# An antibody Fv against the toxin CcdB

The target was a CcdB toxin from Burkholderiales, of a family known for poisoning DNA gyrase.

Target sequence: MARFDLYLNPNEDSRNSTPYVVDVQSDHVGSLPTRVVIPLRRSNLLGYTGAPSDLLPSFVIDGEDCFLDTPAMAAVPAGVLGKRIGSLGEFRGLIADARDRLFGGY

Starting Fv: VH: EVQLQESGPGLVKPSETLSLTCTVSGFSDDGHATSWVRQPPGKGLEWLGVMSLSGYESYNSVFKSRLTISKDNSKNQVSLKLSSVTAADTAVYYCARRPLIDSHGYYWGQGTLVTVSS VL: DIVLTQSPDSLAVSLGERATINCRASESLGQGRIIYLHWFQQKPGQPPKLLIYRASYRASGIPDRFSGSGSRTDFTLTISSLQAEDVAVYYCHQIRRSPYTFGGGTKVEIK

The two are predicted to dock like this:
């Protein structure tokens, strides 16, 4: 598993609203028992007007309109992540900007 | 090499149900999301719908009342059913794997002609 | 639904000359720095082939005479020097919002 790898949400109960998670943990610490992931939520759950902000970038993933819910990042055990289904590595700059926005990198 | 193949009857009678299957073969670690697209003879492409890996379904609103997409993960198959067909449903039917956000690949089957005729 | 309107419906261009195809969307196809519009080329008897993705990036193996530009609702596909093998129908396709849609197509022919 590598940074920006994409997975189905391991919690089946929330998969309807949150179909995916993305691994945002540095590859330099890849041997840890956990991975920091950010959930990707279906965009029909977005509760504000206009285009998603630089904090909550939008993606079309696997036929689904999704947004990166950057404030909801969390650690999960590495063993609960299933098979990798893709990567957001091409969009590392957008994800980094969202992280910086969250943590005061304005 | 990833390949998609449409299969099903080439001739369907009016008022019956058109049924097609898309089988994905070749190596793929990311599973598959299958879109169905059709093209009436001499006309443009019409997007019909998608079945994603997560089970998300979306359909073209024109066809939504007649259209069902389903999947069988054990066989790497996605199926299309279009009910109550008429001659206007005569088209080449394609299955396609739409780009994932991280993928530049867009894989199309060769297409299968379905003719609606009595 | 997002409607894509292509113009012209058909285009006749001399070999070596520029061909320009337009696609207008009923809503913005951009989100941040991502543009959710693709261009496909379809030759007779063949499935469509990805030509340009995200408005301006050439797909693998596509010659550099093909370029795309545009933002928000107005997009252009340009063939800078038309070759005989470029005779095809060209489609824009949006994946910004489901249901995803195609433009009506532009047939490019040699004048």
């Amino acid at each position: 598993m590598a940074r920006f790898d994409l997975y189905l949400n391991p919690n089946e109960d929330s998969r309807n609203s949150t179909p995916y998670v993305v691994d945002v943990q540095s590859d330099h610490v890849g041997s840890l028992p956990t991975r920091v992931v950010i959930p990707l939520r279906r965009s029909n759950l977005l509760g504000y007007t206009g285009a998603p902000s630089d904090l909550l970038p939008s993606f079309v993933i696997d036929g689904e309109d999704c947004f990166l819910d950057t404030p909801a990042m969390a650690a999960v055990p590495a063993g609960v992540l299933g098979k990798r289904i893709g990567s957001l590595g091409e969009f590392r700059g957008l994800i980094a900007d969202a992280r910086d926005r969250l943590f005061g990198g304005y | 090499e990833v390949q998609l193949q449409e299969s099903g009857p080439g001739l369907v009678k009016p008022s019956e149900t058109l049924s097609l299957t898309c089988t994905v073969s070749g190596f793929s670690d990311d599973g598959h999301a299958t879109s169905w697209v059709r093209q009436p003879p001499g006309k443009g492409l019409e997007w019909l719908g998608v079945m994603s890996l997560s089970g998300y379904e979306s359909y073209n609103s024109v066809f939504k009342s007649r259209l069902t997409i389903s999947k069988d993960n054990s066989k790497n198959q996605v199926s299309l059913k279009l009910s109550s067909v008429t001659a206007a449903d005569t088209a080449v039917y394609y299955c396609a794997r739409r780009p994932l956000i991280d993928s530049h690949g867009y894989y199309w089957g060769q297409g299968t002609l379905v003719t609606v005729s009595s | 639904d997002i409607v894509l309107t292509q113009s012209p419906d058909s285009l006749a261009v001399s070999l070596g000359e520029r061909a320009t195809i337009n696609c207008r969307a009923s809503e913005s196809l951009g989100q941040g720095r991502i543009i959710y519009l693709h261009w496909f080329q379809q030759k007779p008897g063949q499935p469509p082939k990805l030509l340009i993705y995200r408005a301006s990036y050439r797909a693998s193996g596509i010659p550099d005479r093909f370029s795309g530009s545009g933002s928000r609702t107005d997009f252009t596909l340009t063939i800078s020097s038309l070759q005989a093998e470029d005779v095809a129908v060209y489609y824009c396709h949006q994946i910004r919002r489901s249901p995803y849609t195609f433009g009506g197509g532009t047939k490019v022919e040699i004048k």

The site centred on a strand running from S58 to I61 and the acidic turn after it, D62, G63, E64 and D65. Nearby lay the hydrophobic residues L6, Y20, I85, F91 and L94, and the charged R42, K83 and E90.

All structures and binding changes described here were computed, not measured. Antibody residues are labelled heavy or light and numbered sequentially along each chain; unlabelled residues are the target's. Each variant was made from, and compared with, the template, meaning the best design up to that point.

## The strand and its flanks

The first variant combined heavy Y56H/L100I with light I34R/Y100S and was predicted to bind about as well as the starting Fv, which remained the template. The pose shifted. Heavy H56 hydrogen-bonded to E64, heavy I100 made a backbone hydrogen bond with D62, and light R34 paired with E90 while staying against F91. Light S100, however, lost the tyrosine's hydrogen bonds to G63 and D65. Gains and losses may have cancelled.

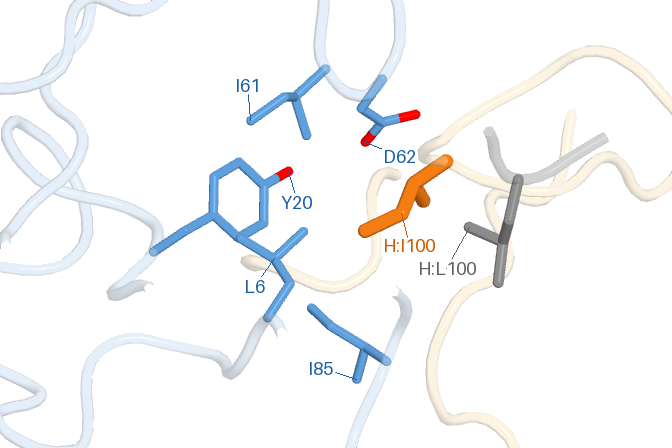
Heavy L100I near L6, Y20, I61, D62 and I85, with the old binder laid onto the new pose; in close-ups the old side chain is gray, the new one orange and target residues blue. In every panel, a dashed line is a polar contact in that particular model; the text follows the consensus of the predictions, so the two can differ.

Heavy Y56S with light Q31H/G32N/Y36F was predicted to bind far better and became the template. Light Q31 had merely rested against S58, whereas the histidine hydrogen-bonded to its side chain and backbone and lay along F59 and V60. Light N32 also bonded to the S58 backbone, a role that light residue 36 gave up with its hydroxyl, though its ring stayed on V60. Heavy S56 largely withdrew from the tyrosine's contacts with R42, G63 and E64.

The pose moved, bringing heavy R98 into a salt bridge with D62 and light R96 into one with D65. A better grip on the strand and better charge pairing plausibly both helped, but no single mutation could be credited.

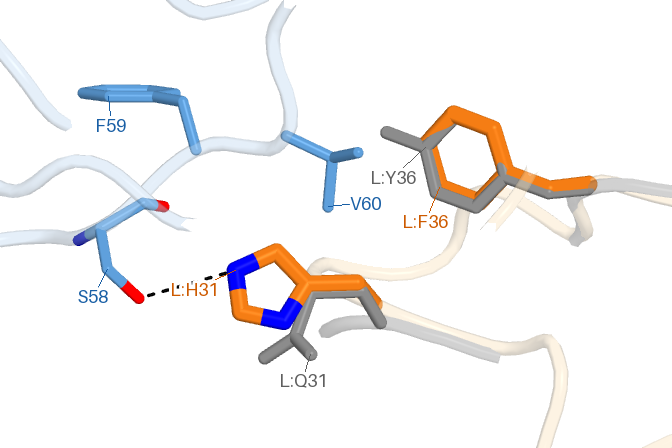
Light Q31H/Y36F beside S58, F59 and V60, with the old binder laid onto the new pose.

## Heavy residue 33 and D62

Heavy A33S was predicted to be beneficial and was carried forward. In the template, this CDR-H1 alanine had no steady contact with the target. Serine added only a hydroxyl, which hydrogen-bonded to D62, and light S98 also settled against G63. A small donor appeared to suit the carboxylate well.

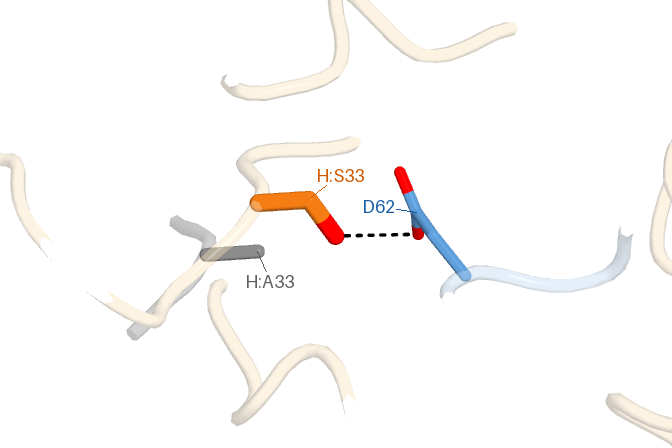
Heavy A33S next to D62.

At the same position, heavy S33F was predicted to bind worse, so serine stayed. The ring touched D62 but could not hydrogen-bond to it, and light N32 and light S98 lost their packing against L94 and G63, respectively. Together with the alanine, this suggested that the position rewarded a polar partner for D62 more than bulk.

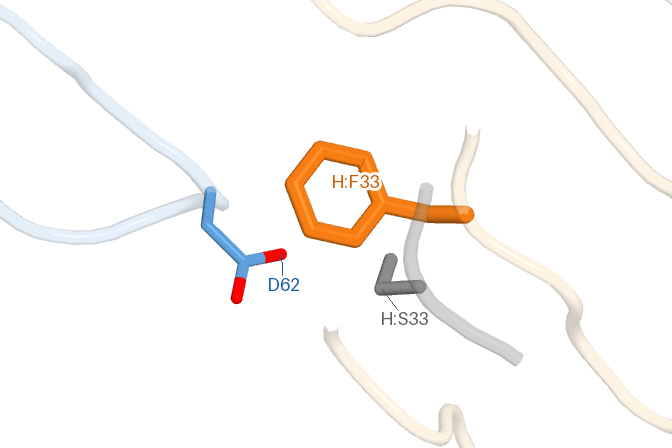
Heavy S33F next to D62.

## The light-chain loops

Light I34G was predicted to be strongly deleterious and was dropped. The CDR-L1 isoleucine had rested on F91, and glycine left no side chain to do so. Light H31 also lost its bond to the S58 backbone. Removing hydrophobic cover and loosening the loop could both have contributed; the arginine tried here earlier had kept the F91 contact.

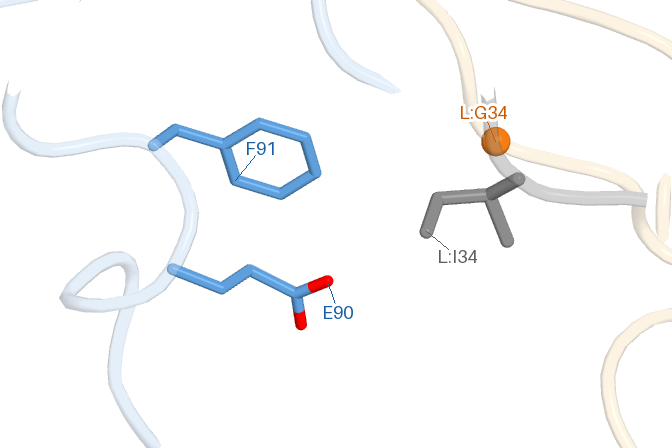
Light I34G near E90 and F91.

For light R97H, too, the predicted binding was far worse, and the template was kept. Both arginine and histidine only grazed G63 and D65, and the one contact lost was that of light S98 against G63. The contacts did not explain so large an effect, although removing positive charge near an acidic turn may have mattered.

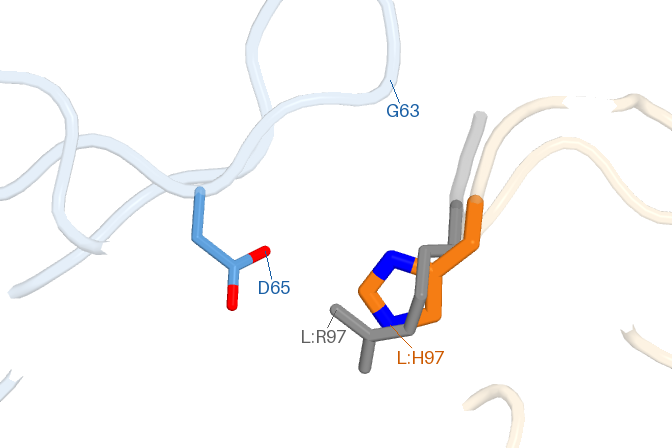
Light R97H near G63 and D65.

## The CDR3 loops and their neighbours

Heavy L53G/R98E/I101P with light Y100S was predicted to bind much worse and was set aside. It could not be placed reliably on the target, so only the old contacts offered clues. Heavy L53 had touched L8 and I85, heavy I101 had touched L6 and I61, and light Y100 had hydrogen-bonded to D62 and G63. Heavy R98E put a negative charge where D62's salt-bridge partner had been, a likely liability, though not one tested alone.

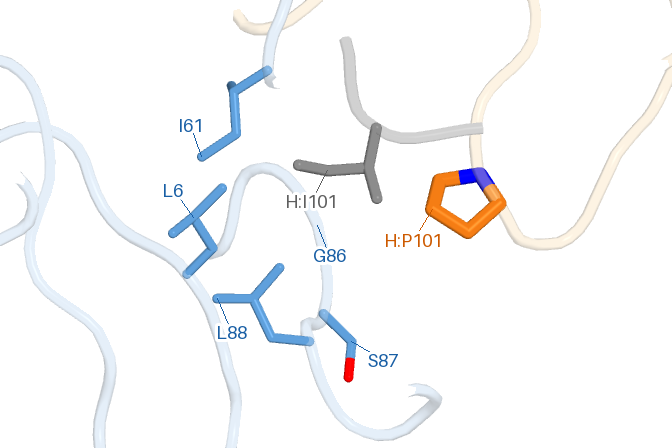
Heavy I101P near L6, I61, G86, S87 and L88, with the variant laid onto the earlier design's pose.

A large predicted loss of binding followed light F36L/R54S/R96Y/Y100Q, which was also discarded. Its binding mode was uncertain. The mutations removed the arginines that had paired with E90 (light R54) and D65 (light R96), along with the rings against V60 (light F36) and G63 (light Y100). Any of these changes could have contributed.

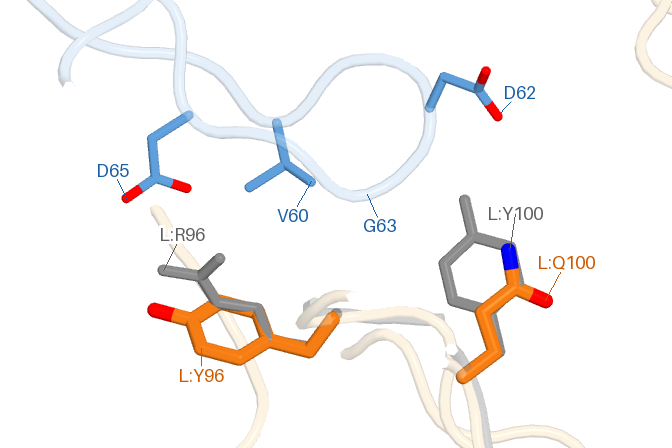
Light R96Y/Y100Q near V60, D62, G63 and D65, with the variant laid onto the earlier design's pose.

Heavy I101N was predicted to be neutral, leaving the template unchanged. The isoleucine's contacts with L6 and I61 gave way to a faint approach to S87, while heavy L53 gained a backbone hydrogen bond to D62. Either the hydrophobic contacts at this CDR-H3 position were worth little, or nearby adjustments made up for them.

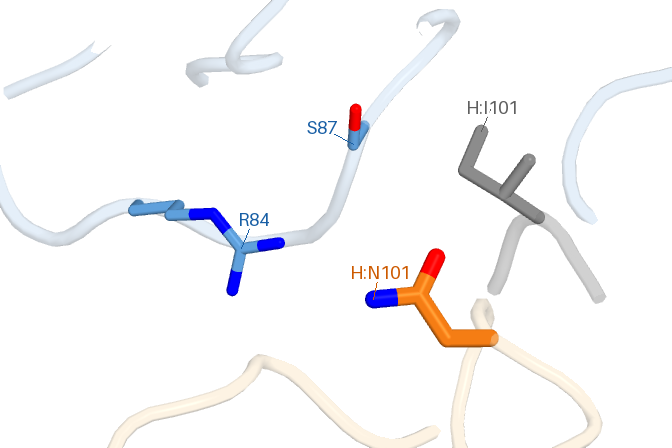
Heavy I101N near R84 and S87, with the old binder laid onto the new pose.

The combination of heavy S52A/L100M and light R96K/Y100H was predicted to bind far worse and was not kept. Heavy residue 52 remained marginal. Heavy M100 reached Y20 but lost the leucine's backbone bond with D62. Light K96, despite its charge, did not keep the D65 salt bridge, and light H100 touched G63 without the tyrosine's hydrogen bonds. Light S98 came away from G63 as well. The loss probably reflected this broad erosion of polar contacts around the turn.

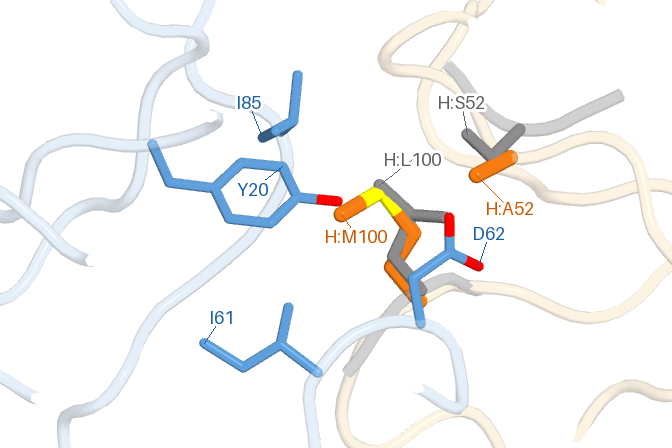
Heavy S52A/L100M near Y20, I61, D62 and I85.

On its own, heavy L100I was predicted to bind better, and it entered the template. Isoleucine kept the leucine's contacts with D62 and I85, including the backbone hydrogen bond, and added Y20 and I61. Heavy L53 gained a backbone bond to D62, while light Y100 lost its bond to that residue's side chain. The β-branched shape seemed to fit this hydrophobic patch more closely. No net benefit had shown in the first variant, where the mutation had a different background and came with others.

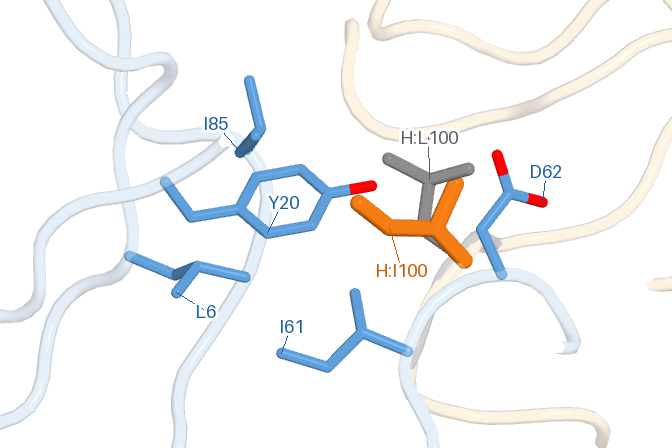
Heavy L100I among L6, Y20, I61, D62 and I85.

Next door, heavy I101L made no appreciable difference to predicted binding, and isoleucine was retained. Leucine preserved the contacts with L6 and I61 and extended to G86, S87 and L88. As with asparagine, a different set of contacts left the outcome unchanged, which pointed to a tolerant position.

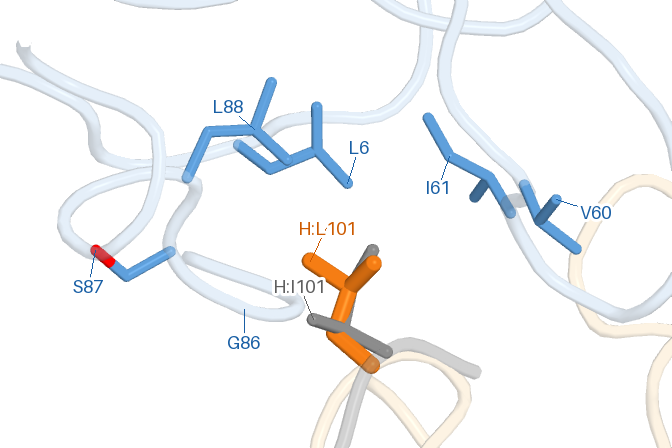
Heavy I101L near L6, V60, I61, G86, S87 and L88.

## Around the acidic turn

Heavy D30N/L53R/S56N/R98T was predicted to be highly deleterious and was rejected. No dependable binding mode emerged. In the template, heavy D30 had touched K83, heavy L53 had lain against I85, and heavy S56 had been peripheral. Threonine could not replace the salt bridge from heavy R98 to D62, and arginine may have suited I85 poorly, but the effects could not be separated.

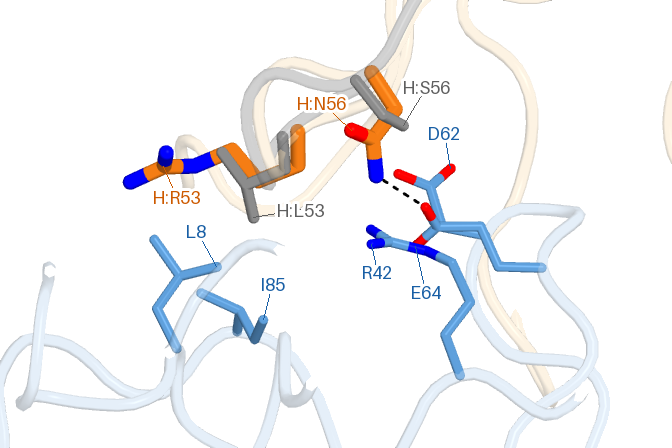
Heavy L53R/S56N near L8, R42, D62, E64 and I85.

With heavy S52R, predicted binding stayed about level, and the template stood. Where the CDR-H2 serine had only brushed D62, arginine bonded to its backbone and formed a salt bridge with E64. Light R97 also paired with D65. Meanwhile light S98 lost its hold on G63 and heavy I100 left I61, so the new charge pairs may have been offset by disturbed neighbours.

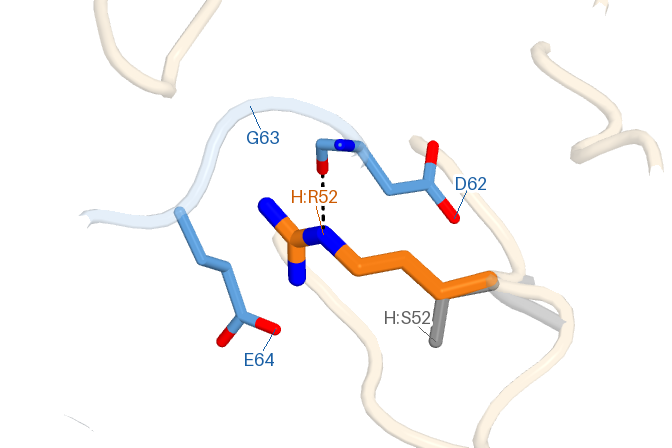
Heavy S52R beside D62, G63 and E64.

Light R96T was predicted to bind far worse and was not adopted. The CDR-L3 arginine had lain against V60 and paired with D65; with the short, uncharged threonine, the complex could no longer be modelled with confidence. This single mutation marked the arginine as important, probably for both its reach and its charge, in keeping with the variants that had carried tyrosine or lysine here.

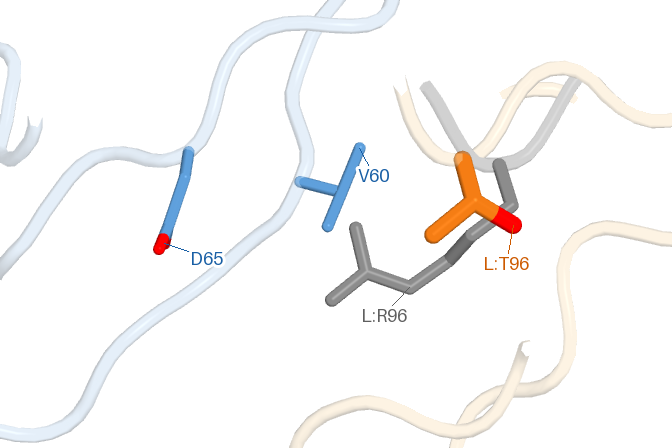
Light R96T near V60 and D65.

## What the site asks of a binder

The best design carried heavy A33S/Y56S/L100I and light Q31H/G32N/Y36F. It had a confidently modelled interface and was predicted to bind far better than the starting Fv.

Final Fv: VH: EVQLQESGPGLVKPSETLSLTCTVSGFSDDGHSTSWVRQPPGKGLEWLGVMSLSGSESYNSVFKSRLTISKDNSKNQVSLKLSSVTAADTAVYYCARRPIIDSHGYYWGQGTLVTVSS VL: DIVLTQSPDSLAVSLGERATINCRASESLGHNRIIFLHWFQQKPGQPPKLLIYRASYRASGIPDRFSGSGSRTDFTLTISSLQAEDVAVYYCHQIRRSPYTFGGGTKVEIK

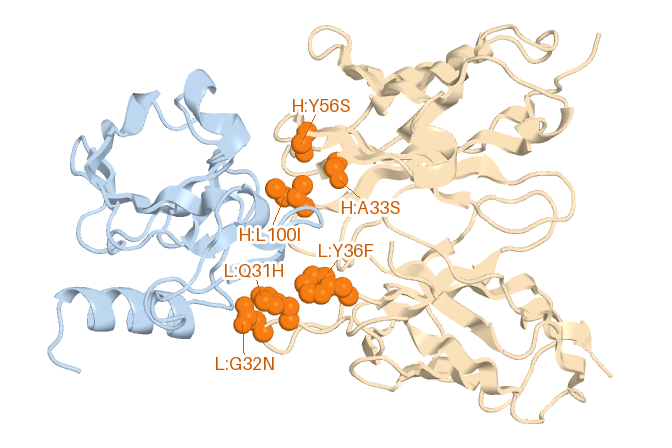
The whole final complex, with the target pale blue, the binder pale orange and side chains that differ from the start as orange spheres.

The predictions favored hydrogen-bond donors and positive charge precisely placed around the acidic turn: a small hydroxyl at heavy 33 for D62, arginine at light 96 for D65, and arginine at light 97 despite its sparse contacts. Heavy R98 and light Y100 also held the turn, and light R54 paired with E90, but these were changed only in combinations, and loss of the tyrosine was tolerated in the earliest one.

Along the strand, the favored arrangement had light H31 and light N32 bonding to S58, with light F36 against V60. On the hydrophobic flanks, it had isoleucine at heavy 100 against Y20, I61 and I85, and a substantial side chain at light 34 covering F91.

The predictions argued against an aromatic ring at heavy 33, glycine at light 34, and replacing the CDR-L3 arginines. Extra contacts at heavy 52 or heavy 101 brought no predicted gain.